# A Nanobody Against a DUF1707 Domain: Questions at the Interface

The target is a DUF1707 domain-containing protein from Streptomyces, and the binder is a nanobody, numbered sequentially along its chain.

Target sequence: MADEQDVPTERGLLRVSDAEREAAAGRLQAAVGEGRLSLEELDRRVAALYAARTRGEMEAVTADLPVEATPKSLRIHRVKSLSRIDGRWQVPAVLTVDCYDALVRLDFRQAAFVHPEVRIELSATKSLLRLRLPPGAVVDANGLVFHKAFVRNRVRPAKGVPGGARFVVTGQLVKGMLILR

Starting binder sequence: QVQLQQSGGGLVQAGGSLRLSCAASGRSFGSYIMGWFRQAPGKEREFVGGIHGPDGSTTYADSVRGRFTISRDDAKATVYLQMNSLKPEDTAVYYCATARLEDFDAFFDGALIWGQGTQVTVSS

Predicted complex (target, then binder):
């Protein structure tokens, strides 16, 4: 019997979002500035990027470029605990928050941002979450689904702080509360 | 303003059990999150566990998980801390504390309404 331990994953077949394409385009542009790609090669790869329909196709476009030391994503998993992250922590482009029976505070006010947009993917059950956002932050929580839960968005536009960090909150919140500000 | 009255506590041998109570004065109990903290001699006050949300969801510190249980009697406006399998390191003054549900952030900052404290001593 042949050894079949390396079964291909389904992850490369996932469909690509427009935001994912834009992030990858930014990496290609940075590579030109670093001298890793020519402008002609940039044009070809951007065209391939916007033609890609799956994650595997998109990842192939940037596969030969270095992966930055700063992680692309961070997963926070909390169960039946009270925890906080604050100070000068590194916030990646994607933050996944899984919690159950937890009280969680994420304080972004002194954080270092890898990208101007932070995608927060929530899977929170019976949990109370507070996101303290920096001045000038804007929040799009339209993709958040909730059941027997409250979302209190107290983020206000900050005059004179254009282009503040953008937070996109998606996922689900069941039997709990999310406070933004 | 809500006031908290604690009862229970005392001296118990290691391996034993003890139940603490915390009664809230006031009208509504369901709009508050309740928690238990403890402070051992020479140490900072630390979170033990809490009960929150309309369905009474509970959260515990790792050091007490599986040994301590928090419950709530809404009719009596009382929260209980059942402590089982007690160890000498559980010796501390135990405090109940509360904040309005929408102000649960106070559990991180200590801006809570505090009970008077109850001594628990676990002998070896």
């Amino acid at each position: 019997m042949a050894d079949e331990q390396d079964v291909p994953t389904e992850r490369g077949l996932l469909r690509v979002s427009d935001a994912e394409r834009e992030a990858a385009a930014g990496r290609l542009q940075a590579a030109v500035g670093e001298g890793r790609l020519s402008l002609e090669e940039l044009d070809r790869r951007v065209a391939a990027l916007y033609a890609a329909r799956t994650r595997g196709e998109m990842e192939a476009v940037t596969a030969d470029l270095p992966v930055e030391a700063t992680p692309k994503s961070l997963r926070i998993h909390r169960v039946k605990s009270l925890s906080r992250i604050d100070g000068r922590w590194q916030v990646p482009a994607v933050l996944t928050v899984d919690c159950y029976d937890a009280l969680v505070r994420l304080d972004f006010r002194q954080a270092a941002f890898v990208h101007p947009e932070v995608r927060i993917e929530l899977s929170a059950t019976k949990s109370l979450l507070r996101l303290r956002l920096p001045p000038g932050a804007v929040v799009d929580a339209n993709g958040l689904v909730f059941h027997k839960a409250f979302v209190r968005n107290r983020v206000r536009p900050a005059k004179g702080v254009p282009g503040g960090a953008r937070f996109v909150v998606t996922g689900q919140l069941v039997k709990g509360m999310l406070i933004l500000r | 303003q809500v006031q908290l009255q604690q009862s229970g506590g005392g001296l118990v041998q290691a391996g034993g059990s003890l139940r603490l109570s915390c009664a809230a004065s006031g009208r509504s109990f369901g709009s508050y999150i309740m928690g238990w903290f403890r402070q051992a001699p020479g140490k900072e006050r630390e979170f033990v566990g809490g009960i929150h949300g309309p369905d009474g969801s509970t959260t515990y510190a790792d050091s007490v998980r599986g040994r301590f249980t928090i419950s709530r009697d809404d009719a009596k406006a009382t929260v209980y801390l059942q402590m089982n399998s007690l160890k000498p390191e559980d010796t501390a003054v135990y405090y109940c504390a509360t904040a309005r549900l929408e102000d649960f952030d106070a559990f991180f900052d200590g801006a809570l309404i505090w009970g008077q404290g109850t001594q628990v001593t676990v002998s070896s």

The structures and the binding changes discussed here are all computed; none of them has been measured at the bench.

## The hydrophobic patch around L103

In the starting design, the binder's H52, in CDR2, rests against the target's L103 and L128. What happens if this polar ring is exchanged for a purely hydrophobic one, H52F?

Prediction: predicted affinity rises, and H52F joins the running best. F52 lies against the same two leucines, while the binder's F104 gains contact with L103 and its I33 loses it. The likely reason is that a nonpolar aromatic ring suits leucine neighbors better than histidine does.

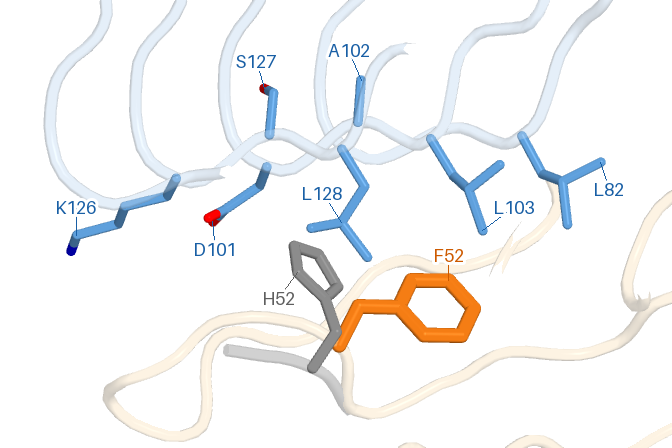
Close-up of H52F, with the old side chain in gray, the new one in orange and the target's residues, including L82, L103, K126 and L128, in blue. Here and below, any dashes link polar atoms that lie close in one sampled model; the description keeps to bonds found in a majority of the models.

Now to CDR3. The binder's F108 lies against the target's L82, S83, R84, L103, V104 and R105, and its backbone hydrogen-bonds to R84. A111 touches nothing on the target. How does the double mutant F108L + A111P compare?

Prediction: the mutant is expected to enhance affinity, and both mutations are kept. L108 still reaches L82, S83, L103 and R105, but loses R84 and V104 along with the backbone hydrogen bond. Elsewhere, T59 now meets L82, D109 meets R84, and the backbone of E102 hydrogen-bonds to R130. Perhaps a smaller hydrophobic side chain fits here with less crowding, though P111, which makes no contact itself, may also contribute.

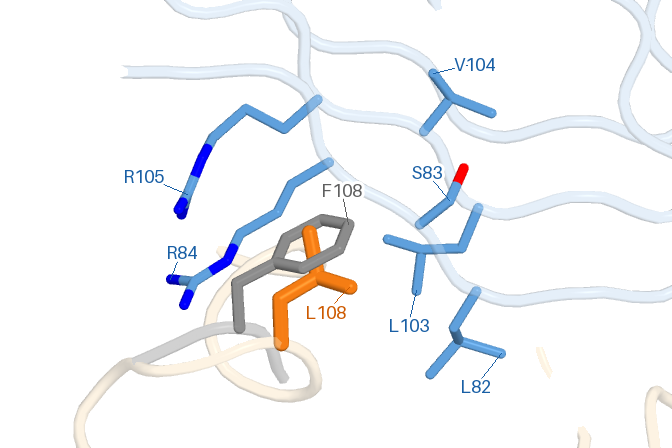
Close-up of F108L, with the target's L82, S83, R84, L103, V104 and R105.

## The arginine cluster and the CDR1 loop

The binder's D105, in CDR3, forms salt bridges with three target arginines: R105, R130 and R132. Does a small, uncharged side chain serve as well there, as in D105T?

Prediction: predicted affinity falls steeply, so the running best keeps D105. The model no longer settles on a reliable placement for the mutant, and no new contacts can be read. A fair inference is that threonine, having no negative charge, cannot replace the salt bridges.

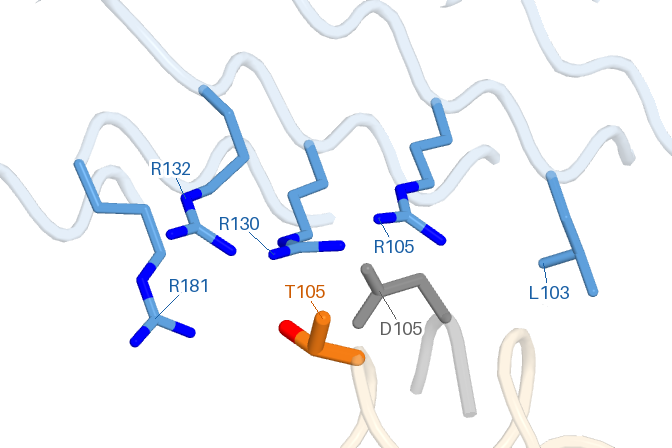
Close-up of D105T, with the target's L103, R105, R130, R132 and R181.

Next comes a pair in CDR1, where neither the binder's G30 nor its Y32 touches the target. Can G30S + Y32R matter at all from there?

Prediction: the mutant is predicted to bind more tightly, and both mutations enter the running best. Yet S30 and R32 make no contact with the target either. The contacts do not explain this gain, nor do they show which mutation is responsible.

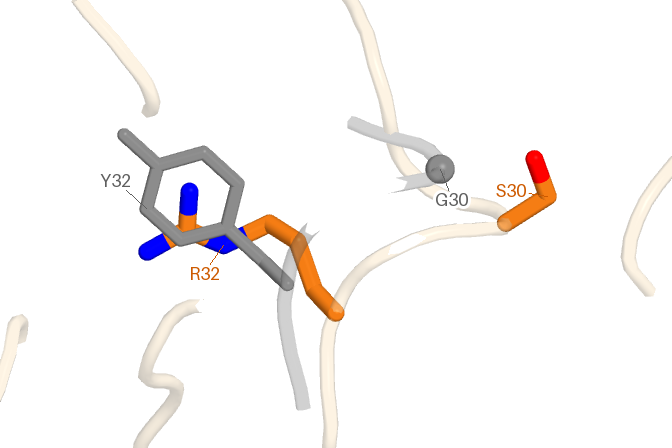
Close-up of G30S and Y32R, where no target residue is close enough to be drawn.

## The tip of CDR3 and the middle of CDR2

The binder's F104 now lies against the target's L103, L128, L129, R130, M177 and I179. Its neighbor D103 makes only marginal contact with R130. What does D103N + F104V do to this arrangement?

Prediction: predicted affinity decreases by a wide margin, and neither mutation is carried forward. The mutant has no dependable modelled placement, so its contacts remain unknown. Valine is much smaller than phenylalanine and has no ring, so lost hydrophobic contact is a plausible cause, but D103N changed at the same time and its share cannot be separated.

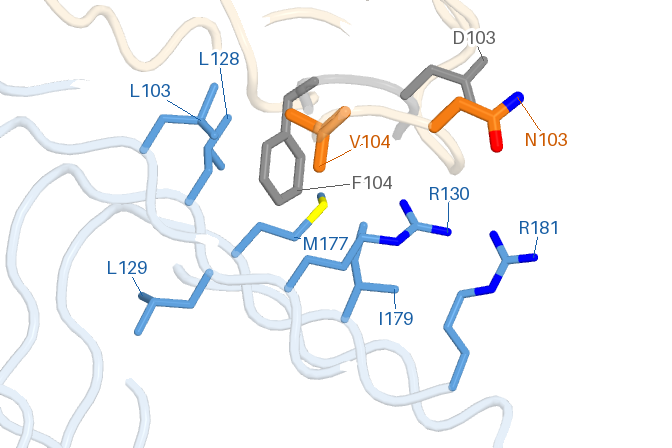
Close-up of F104V and D103N, with the target's L103, L128, L129, R130, M177, I179 and R181.

Leucine and isoleucine contain the same atoms, branched differently. The binder's L108 touches the target's L82, S83, L103 and R105, while T58 only grazes D101. Is T58Y + L108I a neutral exchange?

Prediction: the mutant is expected to reduce affinity, and the running best stands. I108 meets R84 and L103 but gives up L82, S83 and R105. Y58 still only grazes D101, and the nearby T59 loses S81 and L82. The altered branching of isoleucine may fit this patch less well, although T58Y could share the blame.

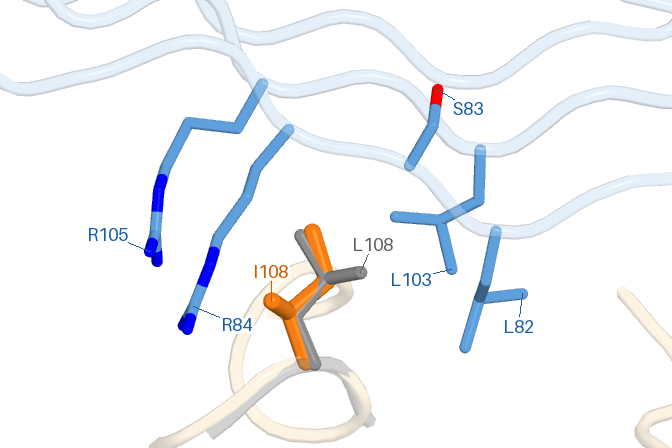
Close-up of L108I, with the target's L82, S83, R84, L103 and R105.

In the running best, the binder's F52 lies against the target's L82 and L103, while P54 makes no contact. Would a larger ring at the first position and a new side chain at the second help, as in F52W + P54V?

Prediction: predicted affinity drops far below that of the running best, which stays unchanged. The model finds no trustworthy placement for this mutant. Tryptophan's extra bulk may be hard to accommodate, but this pair alone cannot clear P54V.

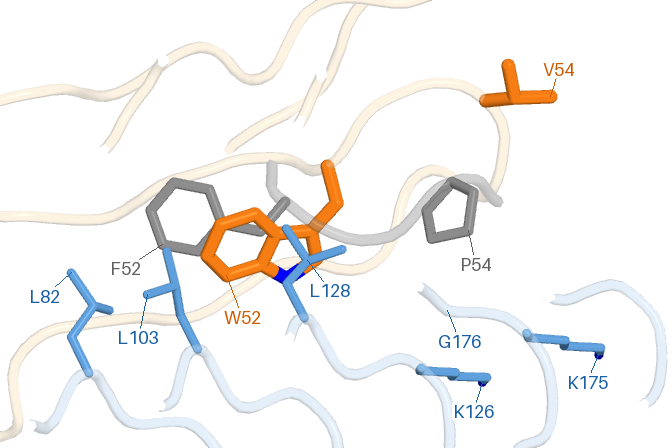
Close-up of F52W and P54V laid onto the earlier design's pose, with the target's L82, L103, K126, L128, K175 and G176.

## Arginines and leucines revisited

The binder's D109 forms salt bridges with the target's R84 and R105. Serine is polar too, so can D109S hold the same ground?

Prediction: the mutant is predicted to bind much more weakly, and D109 stays. This time the placement survives. S109 hydrogen-bonds to R84 and R105, its backbone also hydrogen-bonds to R105, and the backbone of L108 gains a hydrogen bond to R84. Meanwhile, S57 loses its hydrogen bond to D101. The likely lesson is that hydrogen bonds from a neutral side chain do not make up for a lost negative charge beside arginines.

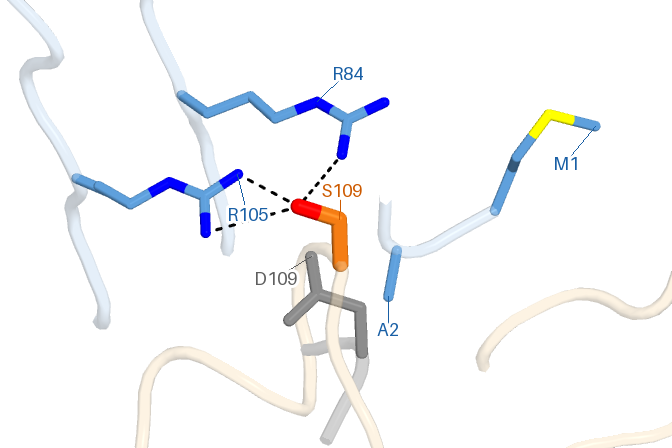
Close-up of D109S, with the target's M1, A2, R84 and R105.

Suppose the bulk is redistributed across the patch, with a smaller residue at 52 and a larger one at 104. The binder's F52 starts on the target's L82 and L103, and F104 on L103, L128, L129, R130, M177 and I179. How does F52L + F104W fare?

Prediction: predicted affinity falls, and neither mutation is adopted. L52 keeps only L103. W104 gains L82, V104 and R105 but loses M177 and I179. L108 trades L103 for R84, and T59 loses its side-chain hydrogen bond to the backbone of D101. Tryptophan's larger size may shift the neighboring contacts, though the two mutations cannot be told apart.

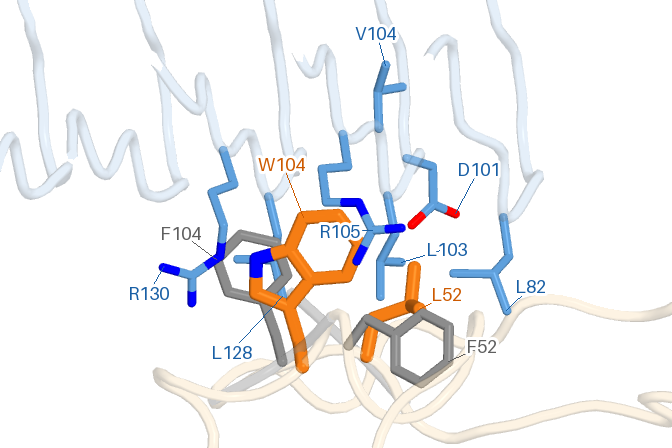
Close-up of F104W and F52L, with the target's L82, D101, L103, V104, R105, L128 and R130.

What if the binder's L108, which touches the target's L82, S83, L103 and R105, becomes an aromatic residue with a hydroxyl, while the contact-free P54 becomes serine? That is P54S + L108Y.

Prediction: a large loss of predicted affinity, so the running best is retained. No reliable placement emerges for the mutant. Tyrosine is bulkier and more polar than leucine, which may suit this leucine-lined spot poorly, but P54S came along with it and remains a possible contributor.

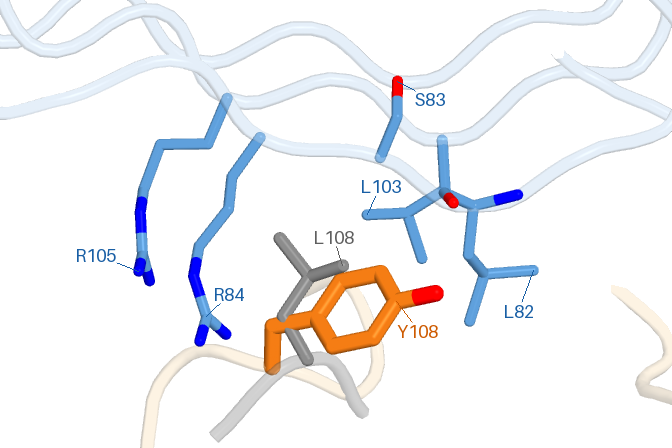
Close-up of L108Y laid onto the earlier design's pose, with the target's L82, S83, R84, L103 and R105.

## The D101 edge and the CDR3 backbone

The binder's S57, in CDR2, hydrogen-bonds to the target's D101. Glutamine can also hydrogen-bond and reaches further. Is S57Q an advantage?

Prediction: predicted affinity decreases, and S57 remains. Q57 makes only marginal contact with D101 and K126, and the hydrogen bond is gone. The longer side chain probably fits this short gap less well than serine.

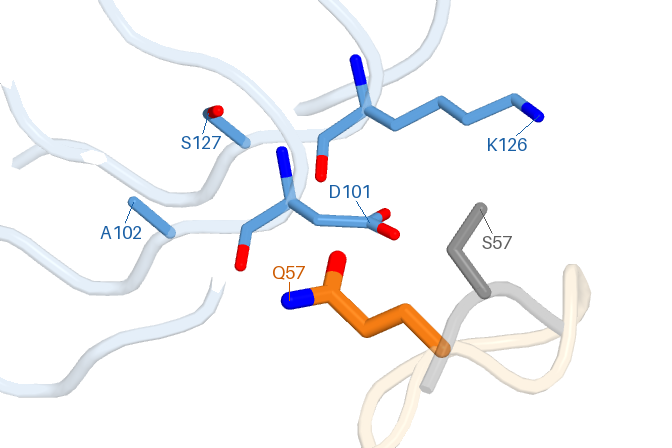
Close-up of S57Q, with the target's D101, A102, K126 and S127.

The binder's E102, in CDR3, meets the target through its backbone, which hydrogen-bonds to R130. If the side chain is not making that bond, is it free to change, as in E102Y?

Prediction: the mutant is expected to reduce affinity severely, and E102 is kept. The model gives no dependable placement. The listed contacts do not explain why the side chain matters so much; losing a negative charge near arginines is one possibility.

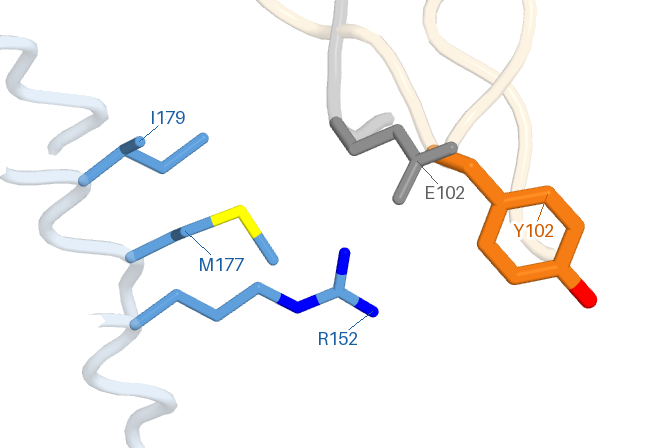
Close-up of E102Y laid onto the earlier design's pose, with the target's R152, M177 and I179.

Back at the patch, the binder's F52 lies against the target's L82 and L103, and F107 just brushes the same two residues. What follows from F52I + F107Y?

Prediction: predicted affinity falls heavily, and the running best is unchanged. Again, the mutant cannot be placed with confidence. Isoleucine gives up the aromatic ring at 52, a plausible cost, but the added hydroxyl at 107 cannot be ruled out.

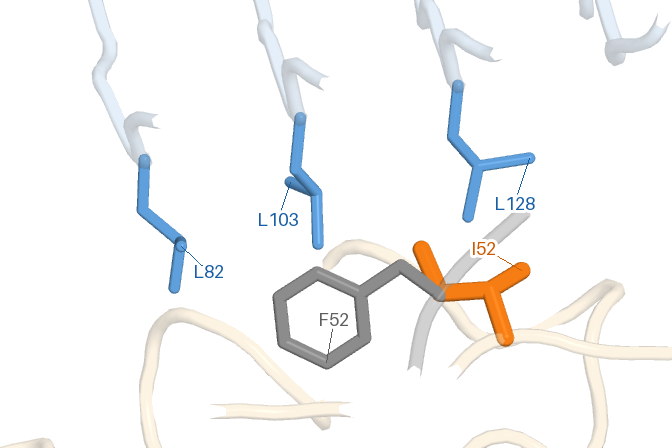
Close-up of F52I laid onto the earlier design's pose, with the target's L82, L103 and L128.

## CDR2 beside CDR3

With P54 free of contacts and S57 hydrogen-bonded to the target's D101, what does the binder lose or gain from two small nonpolar residues, P54V + S57A?

Prediction: the mutant is predicted to bind more weakly, and neither mutation is kept. A57 only skims D101 and K126. T59 now hydrogen-bonds through its side chain to the backbones of K80 and S81, but loses its bond to the backbone of D101 and its packing against S81; F104 loses M177. Alanine has no hydroxyl with which to keep the D101 hydrogen bond, a likely part of the loss, with P54V's share unknown.

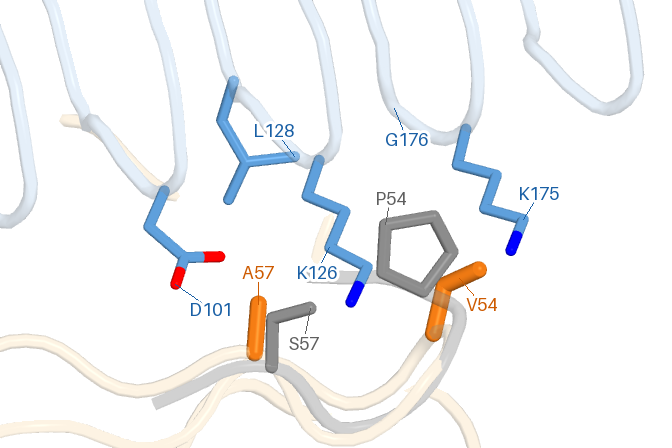
Close-up of S57A and P54V, with the target's D101, K126, L128, K175 and G176.

Finally, the binder's D109 holds the target's R84 and R105 by salt bridges. Glutamate carries the same charge on a longer side chain. Does P54E + D109E preserve the effect?

Prediction: predicted affinity drops sharply, and the running best keeps P54 and D109. The mutant has no reliable placement. The extra length at 109 may disturb a close fit, but the new charge at 54 may also matter.

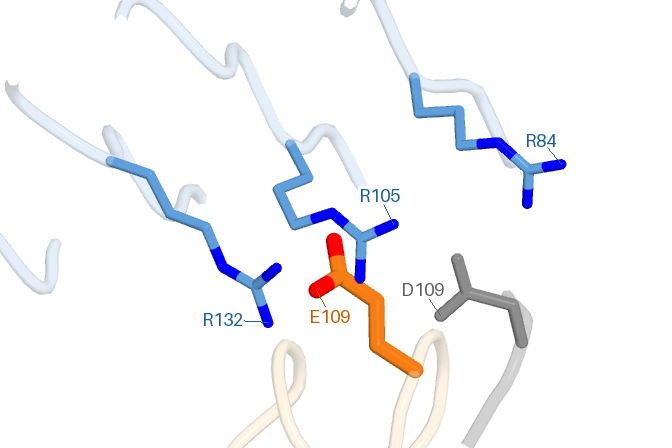
Close-up of D109E laid onto the earlier design's pose, with the target's R84, R105 and R132.

The overall best is therefore the starting design carrying H52F, F108L, A111P, G30S and Y32R. Its predicted affinity is far higher than the start's, and the model is moderately confident in its interface.

Final binder sequence: QVQLQQSGGGLVQAGGSLRLSCAASGRSFSSRIMGWFRQAPGKEREFVGGIFGPDGSTTYADSVRGRFTISRDDAKATVYLQMNSLKPEDTAVYYCATARLEDFDAFLDGPLIWGQGTQVTVSS

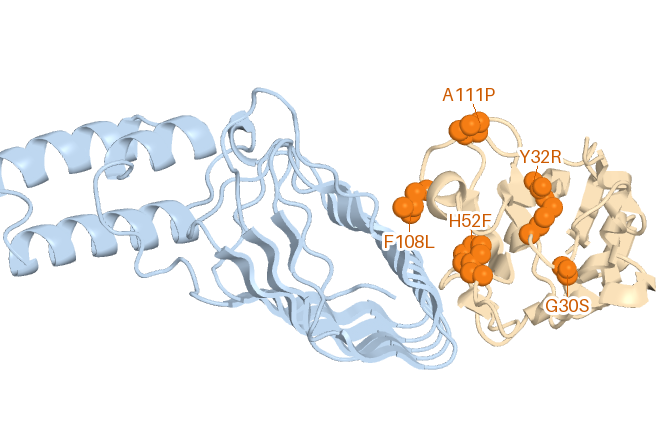
The whole final complex, with the target in pale blue, the binder in pale orange and the side chains that differ from the start as orange spheres.

## What this target wants from a binder

The predictions favor a hydrophobic center flanked by negative charge. Against the target's L82, L103 and L128, they favor phenylalanine at binder position 52: it outranks histidine, and mutants with tryptophan, leucine or isoleucine there all fall behind, though each carried a second mutation. Phenylalanine is also favored at 104, where it spans L103 to I179; valine and tryptophan fare worse, again in pairs. At 108, leucine does better than phenylalanine, isoleucine or tyrosine, with the same caution.

Facing the target's arginines, the predictions favor aspartate at 105 and 109. Single mutations to neutral residues are costly at both, and at 109 even glutamate does badly in its pair. Glutamate at 102 also appears important, for reasons the contacts leave open. At 57, a small residue with a hydroxyl suits D101: glutamine alone is worse, and alanine is worse in a pair.

Binder residues F47, T59, R65 and L101 also touch the target in the final model, but no mutation tests them. The CDR1 pair and P111 show that a change without contacts can accompany a predicted gain, so such positions deserve testing too. What the predictions advise against is removing the acids that face the arginines, or assuming that a bigger side chain on the leucine patch will hold better.